Q: What is the target, and where does the binder sit?

A: It is a YhbY family RNA-binding protein from Lactobacillaceae. The binder, a nanobody, sits across two loops and the neighbouring helices, a surface mixing hydrophobic and acidic side chains.

Q: These are the starting sequences, numbered sequentially rather than by an antibody scheme.

Target: MNFKTKQRKFLMSKAQTMKPIMQIGKMGLTETALEQLVQLIDKRELIKISLLQNTEVTGDEITEILRDFDPAIKVVQVIGSKVILYKKAPKESNRKISVELDSLR

Binder: QVQLVESGGGLVQPGGSLRLSCAASGFRLMLSDMYWVRQAPGKGPEWLSHMKRYSGTTKYTDSVKGRFTISRDNAKNTLYLQMNSLKPDDTAVYYCVALRYEPEPELYWGQGTQVTVSS

How are replacements judged?

A: Each step is compared with the parent, the best design so far. All structures and outcomes are computed, with no experimental confirmation.

Q: Is binding preserved, improved or reduced by M30→L/L31→T in CDR1?

A: Reduced, by prediction. In the parent, M30 rests against target I65 and D68, and L31 against target E31 and L34. The variant has no reliable pose. Polar threonine may cover this patch poorly, but either replacement could be responsible.

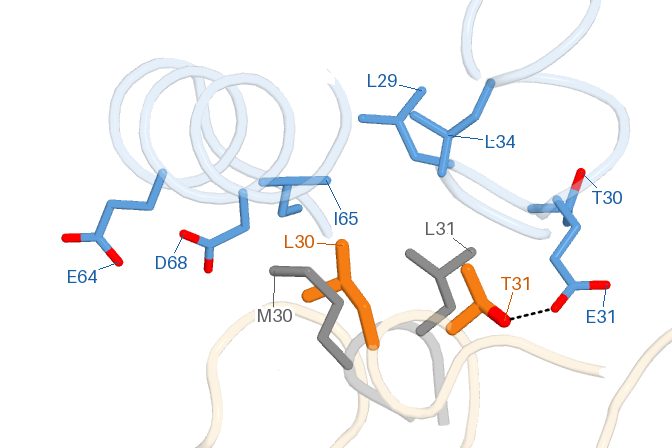
M30→L/L31→T near target E31, L34, I65 and D68, with old side chains gray, new ones orange and target residues blue. Only one of the repeated predictions is pictured each time, with dashes for its possible hydrogen bonds; some don't hold up in repeat predictions, and the text doesn't count them.

Q: Does R53→V/Y101→R, in CDR2 and CDR3, improve affinity?

A: No, predicted affinity drops. R53 hydrogen-bonds to the backbone of target M27, and Y101 grazes that residue. Valine's side chain cannot make that bond, though the variant's placement is uncertain and the two effects are inseparable.

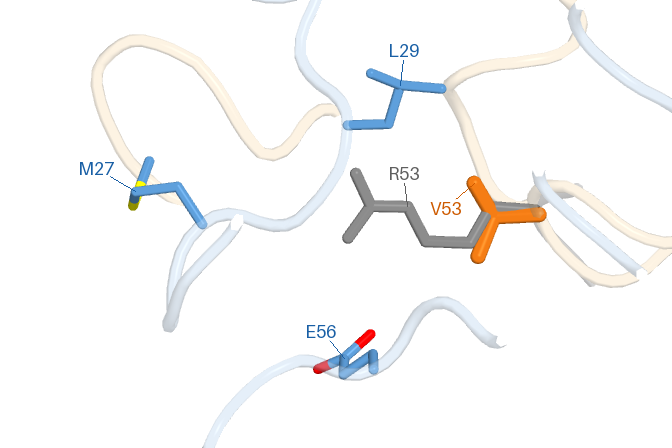
R53→V near target M27, L29 and E56.

Q: How does F27→H/R28→Q in CDR1 compare with the parent?

A: It probably underperforms. F27 only brushes target E31, whereas R28 forms a salt bridge and a backbone hydrogen bond with it and leans on target F69. Glutamine gives up the charge, but no clear pose shows whether that is the cause.

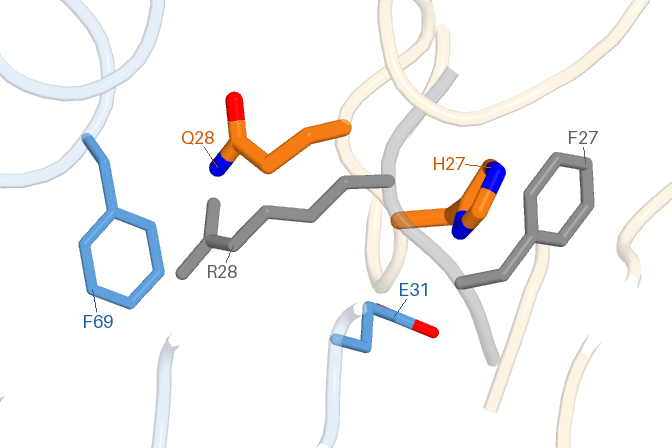
F27→H/R28→Q near target E31 and F69.

Q: Does M30→I outperform the parent?

A: No, they are predicted to perform alike. Isoleucine may be hydrophobic enough to replace methionine against target I65, although its position is unresolved. The parent keeps M30.

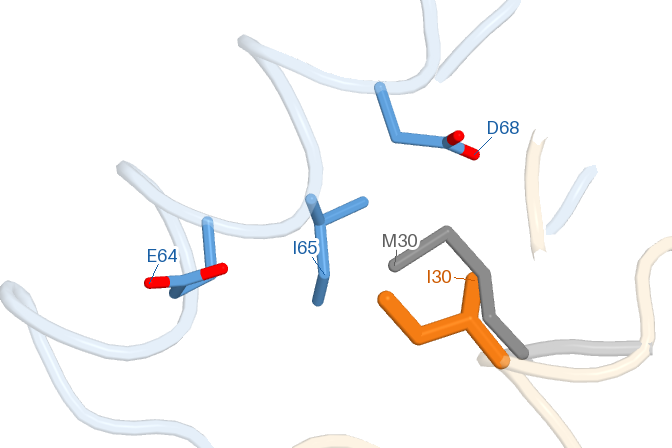
M30→I near target E64, I65 and D68.

Q: Is binding increased, decreased or unchanged by Y54→F in CDR2?

A: Decreased, in the model. Y54 lies against target L29, V57, E61 and I65 and hydrogen-bonds to the L29 backbone. Phenylalanine lacks only the hydroxyl and yields no dependable pose, suggesting that this bond anchors the ring.

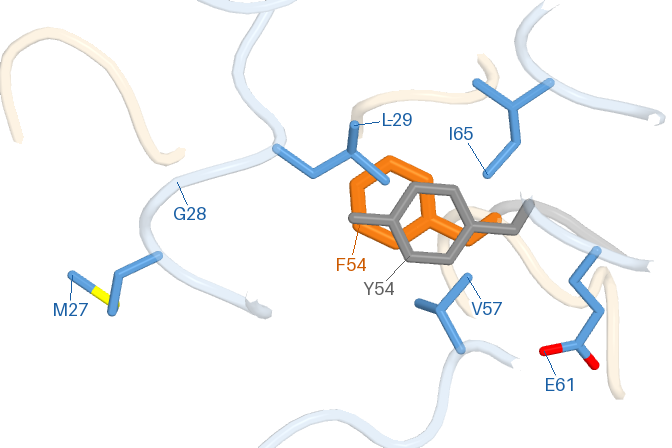
Y54→F near target L29, V57, E61 and I65.

Q: Does R28→T/Y54→K improve binding?

A: No, predicted binding is worse. The pair removes the salt bridge to target E31 and the ring beside target L29 and V57. Lysine plausibly suits those hydrophobic neighbours poorly, but its effect is not isolated and the pose is uncertain.

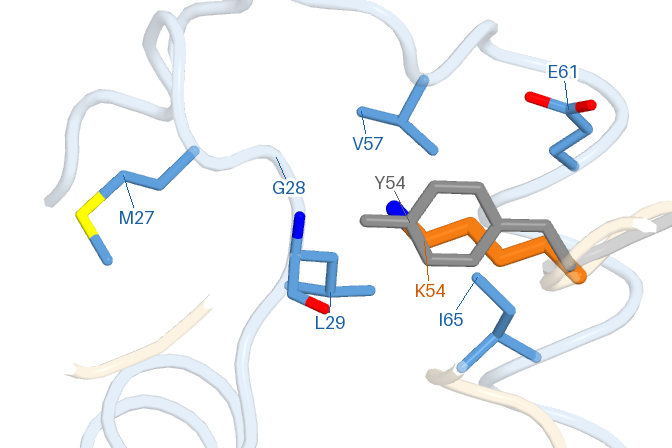
Y54→K, laid onto the parent's pose, near target L29, V57, E61 and I65.

Q: Does R28→Y preserve, improve or reduce binding?

A: It improves predicted binding and becomes the parent. Tyrosine keeps the backbone hydrogen bond to target E31 and the packing on E31 and F69, and reaches target L34, which binder L31 releases. Binder R100 takes over the salt bridge to E31, although binder E102 also nears that acid. The ring probably suits this hydrophobic patch better than arginine.

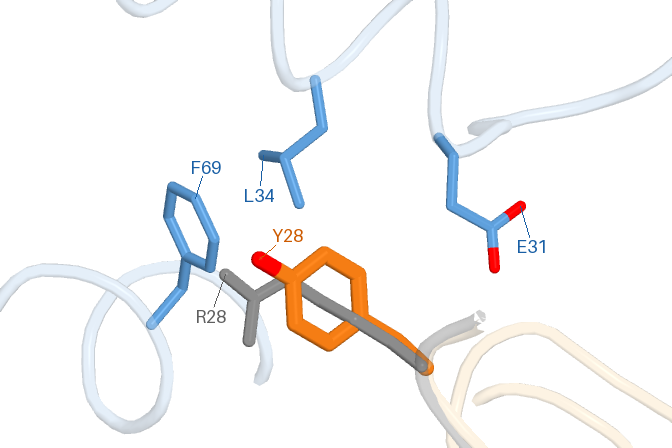
R28→Y near target E31, L34 and F69.

Q: Does M30→I/P103→N, in CDR1 and CDR3, raise affinity?

A: Yes, modelled affinity improves, and both carry forward. I30 keeps target I65 but leaves D68, while N103, like the proline, only skims target M27. Binder L31 gains target L29 and binder Y101 settles on M27, while the R100 salt bridge disappears. Asparagine may let CDR3 relax, but M30→I was neutral only in an earlier parent, so the credit remains uncertain.

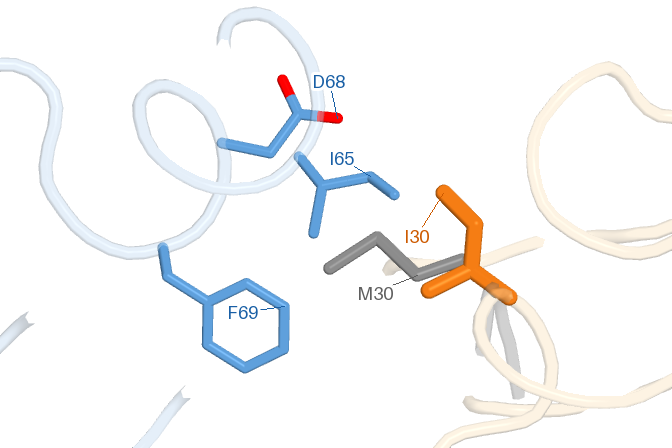
M30→I near target I65, D68 and F69.

Q: How does I30→V/L31→A fare against the parent?

A: It probably underperforms by a wide margin. Both residues touch target I65, and L31 also meets target L29 and E31. No convincing pose emerges; shortening both side chains likely leaves this surface underfilled.

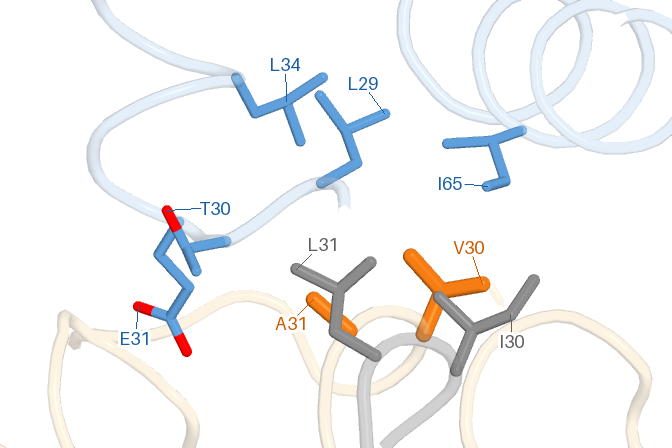
I30→V/L31→A near target L29, E31 and I65.

Q: Does Y28→N/Y54→R outperform the parent?

A: No, it is predicted to underperform badly. Polar side chains replace the rings covering target L34 and F69 and target L29, V57 and I65. The variant cannot be placed with confidence, and lost hydrophobic packing is a plausible reason.

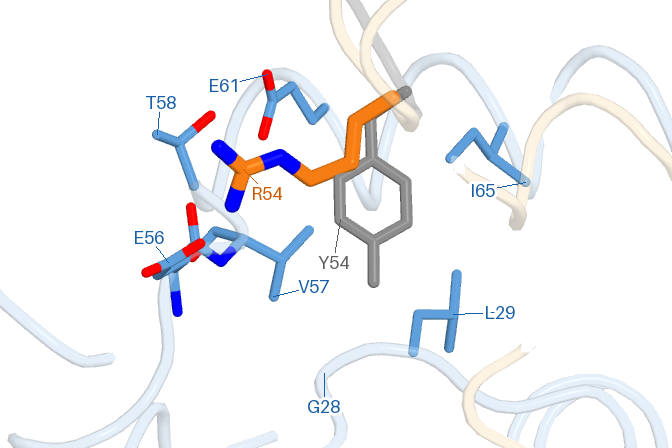
Y54→R, laid onto the parent's pose, near target L29, V57, E61 and I65.

Q: Classify the effect of S55→T in CDR2 on binding.

A: Decreased, as computed. Serine hardly reaches target E61, whereas threonine presses against it. A methyl group beside a carboxylate may be unwelcome, but the contacts do not settle the cause.

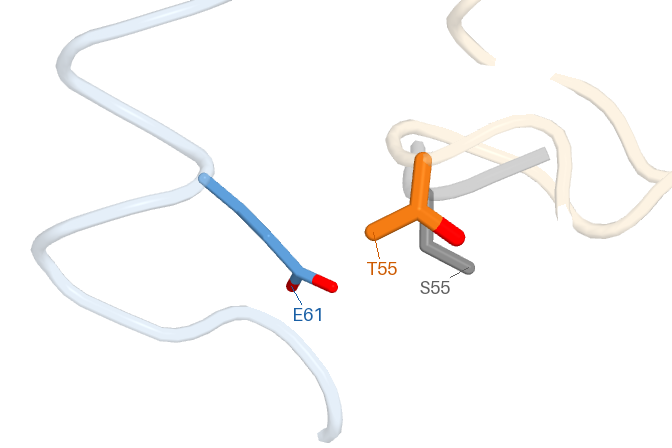
S55→T near target E61.

Q: Does Y101→S improve binding?

A: No, it makes predicted binding much worse. Tyrosine packs against target M27, which serine scarcely reaches. Binder R53 and P105 also lose their contacts with M27, and regaining the R100 salt bridge does not compensate. The ring seems to organise the binder around this methionine.

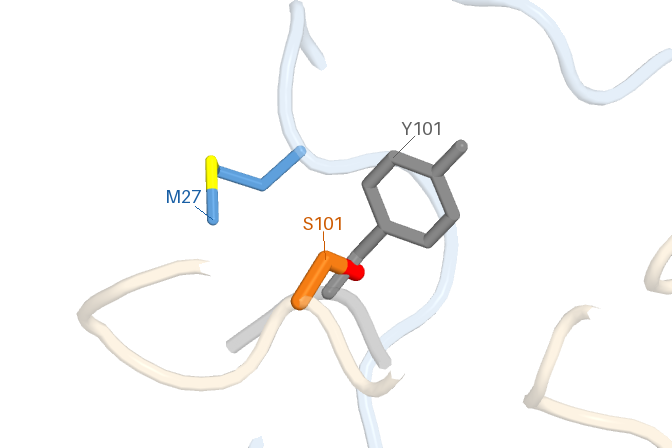
Y101→S near target M27.

Q: Is binding preserved, improved or reduced by Y28→Q?

A: Reduced, by prediction. Glutamine retains the backbone hydrogen bond and packing with target E31 but loses target L34 and F69. That points to hydrophobic coverage as the tyrosine's advantage.

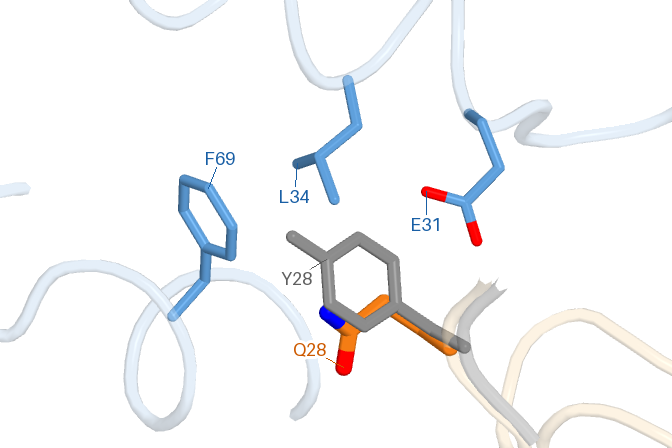
Y28→Q near target E31, L34 and F69.

Q: Does L99→R in CDR3 improve affinity?

A: Yes, predicted affinity improves, making this the parent. Neither side chain touches the target consistently. Elsewhere, binder Y28 gains a hydrogen bond to target E35, L31 meets target T30, and Y54 meets target E56. Binder R53 loses its bond to target M27, and E102 withdraws from target E31. The benefit looks indirect, perhaps from loop reshaping or added positive charge facing an acidic site.

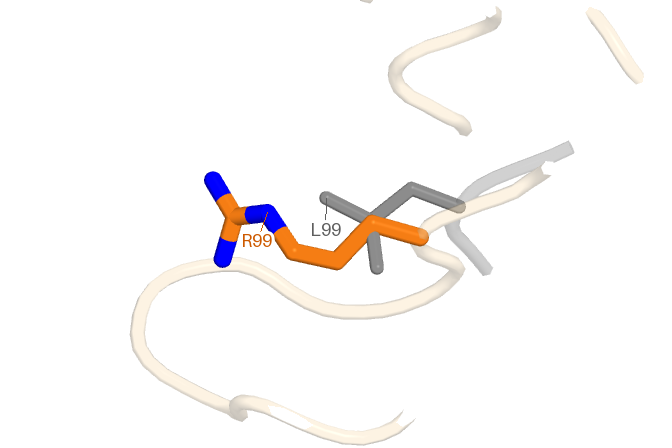
L99→R, with no target residue close enough to be drawn.

Q: Evaluate Y28→T/L31→F against the parent.

A: It probably falls far short, and no firm pose results. Threonine is unlikely to span target L34, E35 and F69, while phenylalanine may crowd the leucine's place among target L29, T30, E31 and I65. Either could contribute.

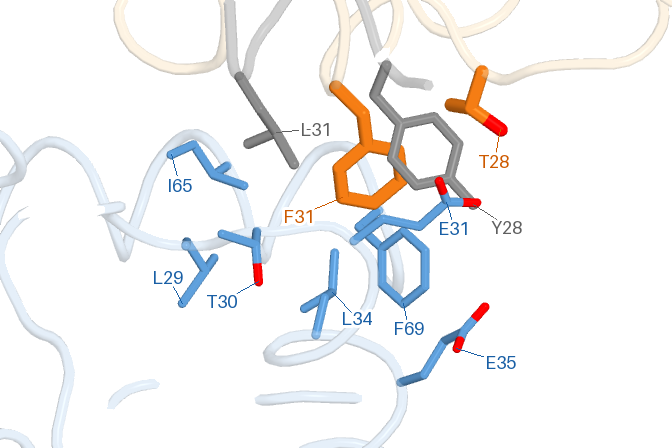
Y28→T/L31→F near target L29, E31, L34, E35, I65 and F69.

Q: Does N103→R outperform the parent?

A: No, it underperforms in the prediction. In this parent, N103 hydrogen-bonds to the backbones of target K26 and N54. Arginine merely brushes target M27, and binder Y28 loses its bond to target E35. The short amide apparently fits these loops better.

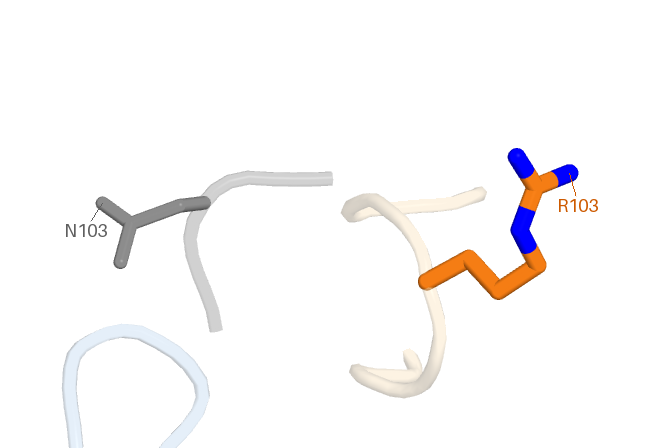
N103→R, with the parent laid onto the new pose and no target residue close enough to be drawn.

Q: Is binding increased, decreased or unchanged by F27→W/Y28→W?

A: Sharply decreased, in the model. Position 27 stays marginal to the interface. W28 keeps target F69 but loses E31, L34 and E35, and the binder's R100 salt bridge breaks. The rings may be too bulky, though neither is tested alone.

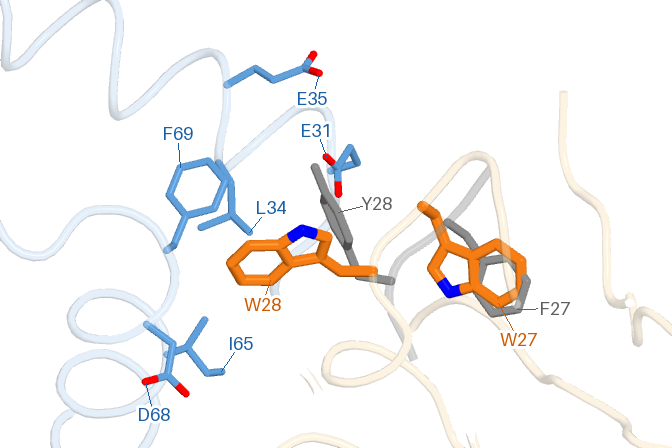
F27→W/Y28→W near target E31, L34, E35 and F69.

Q: Which design is best overall?

A: The one carrying R28→Y/M30→I/L99→R/P103→N. It is predicted to bind far better than the start, with a confidently modelled interface.

Final design: QVQLVESGGGLVQPGGSLRLSCAASGFYLILSDMYWVRQAPGKGPEWLSHMKRYSGTTKYTDSVKGRFTISRDNAKNTLYLQMNSLKPDDTAVYYCVARRYENEPELYWGQGTQVTVSS

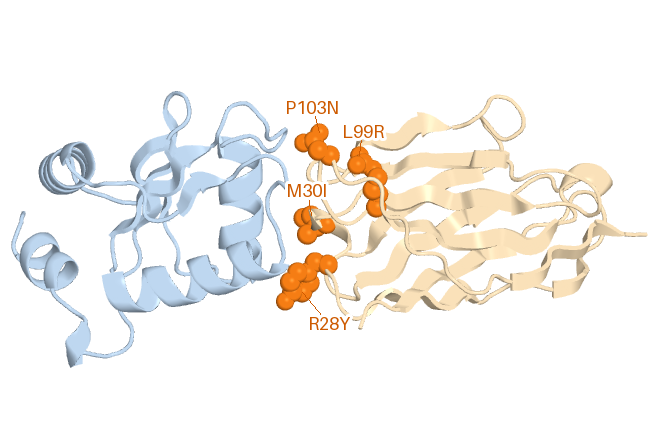
The final complex, with the target pale blue, the binder pale orange and side chains that differ from the start as orange spheres.

Q: What does this target want from a binder?

A: The predictions favor tyrosines at three binder positions: 28, covering target L34 and F69 and bonding to E35; 54, packing among target L29, V57 and I65 with its hydroxyl on the L29 backbone; and 101, against target M27. They also favor medium-sized hydrophobic residues at 30 and 31 beside target I65, serine at 55, asparagine at 103 for backbone hydrogen bonds, and arginine at 99, apparently acting indirectly.

Binder K52 and R100 form salt bridges with target E56 and E31, and binder E102 bonds to target M27, T55 and E56, though none of the three is varied. The predictions disfavor giving up the tyrosines, lengthening 103 to arginine and, on the evidence of paired replacements only, shrinking or enlarging the hydrophobic residues of CDR1.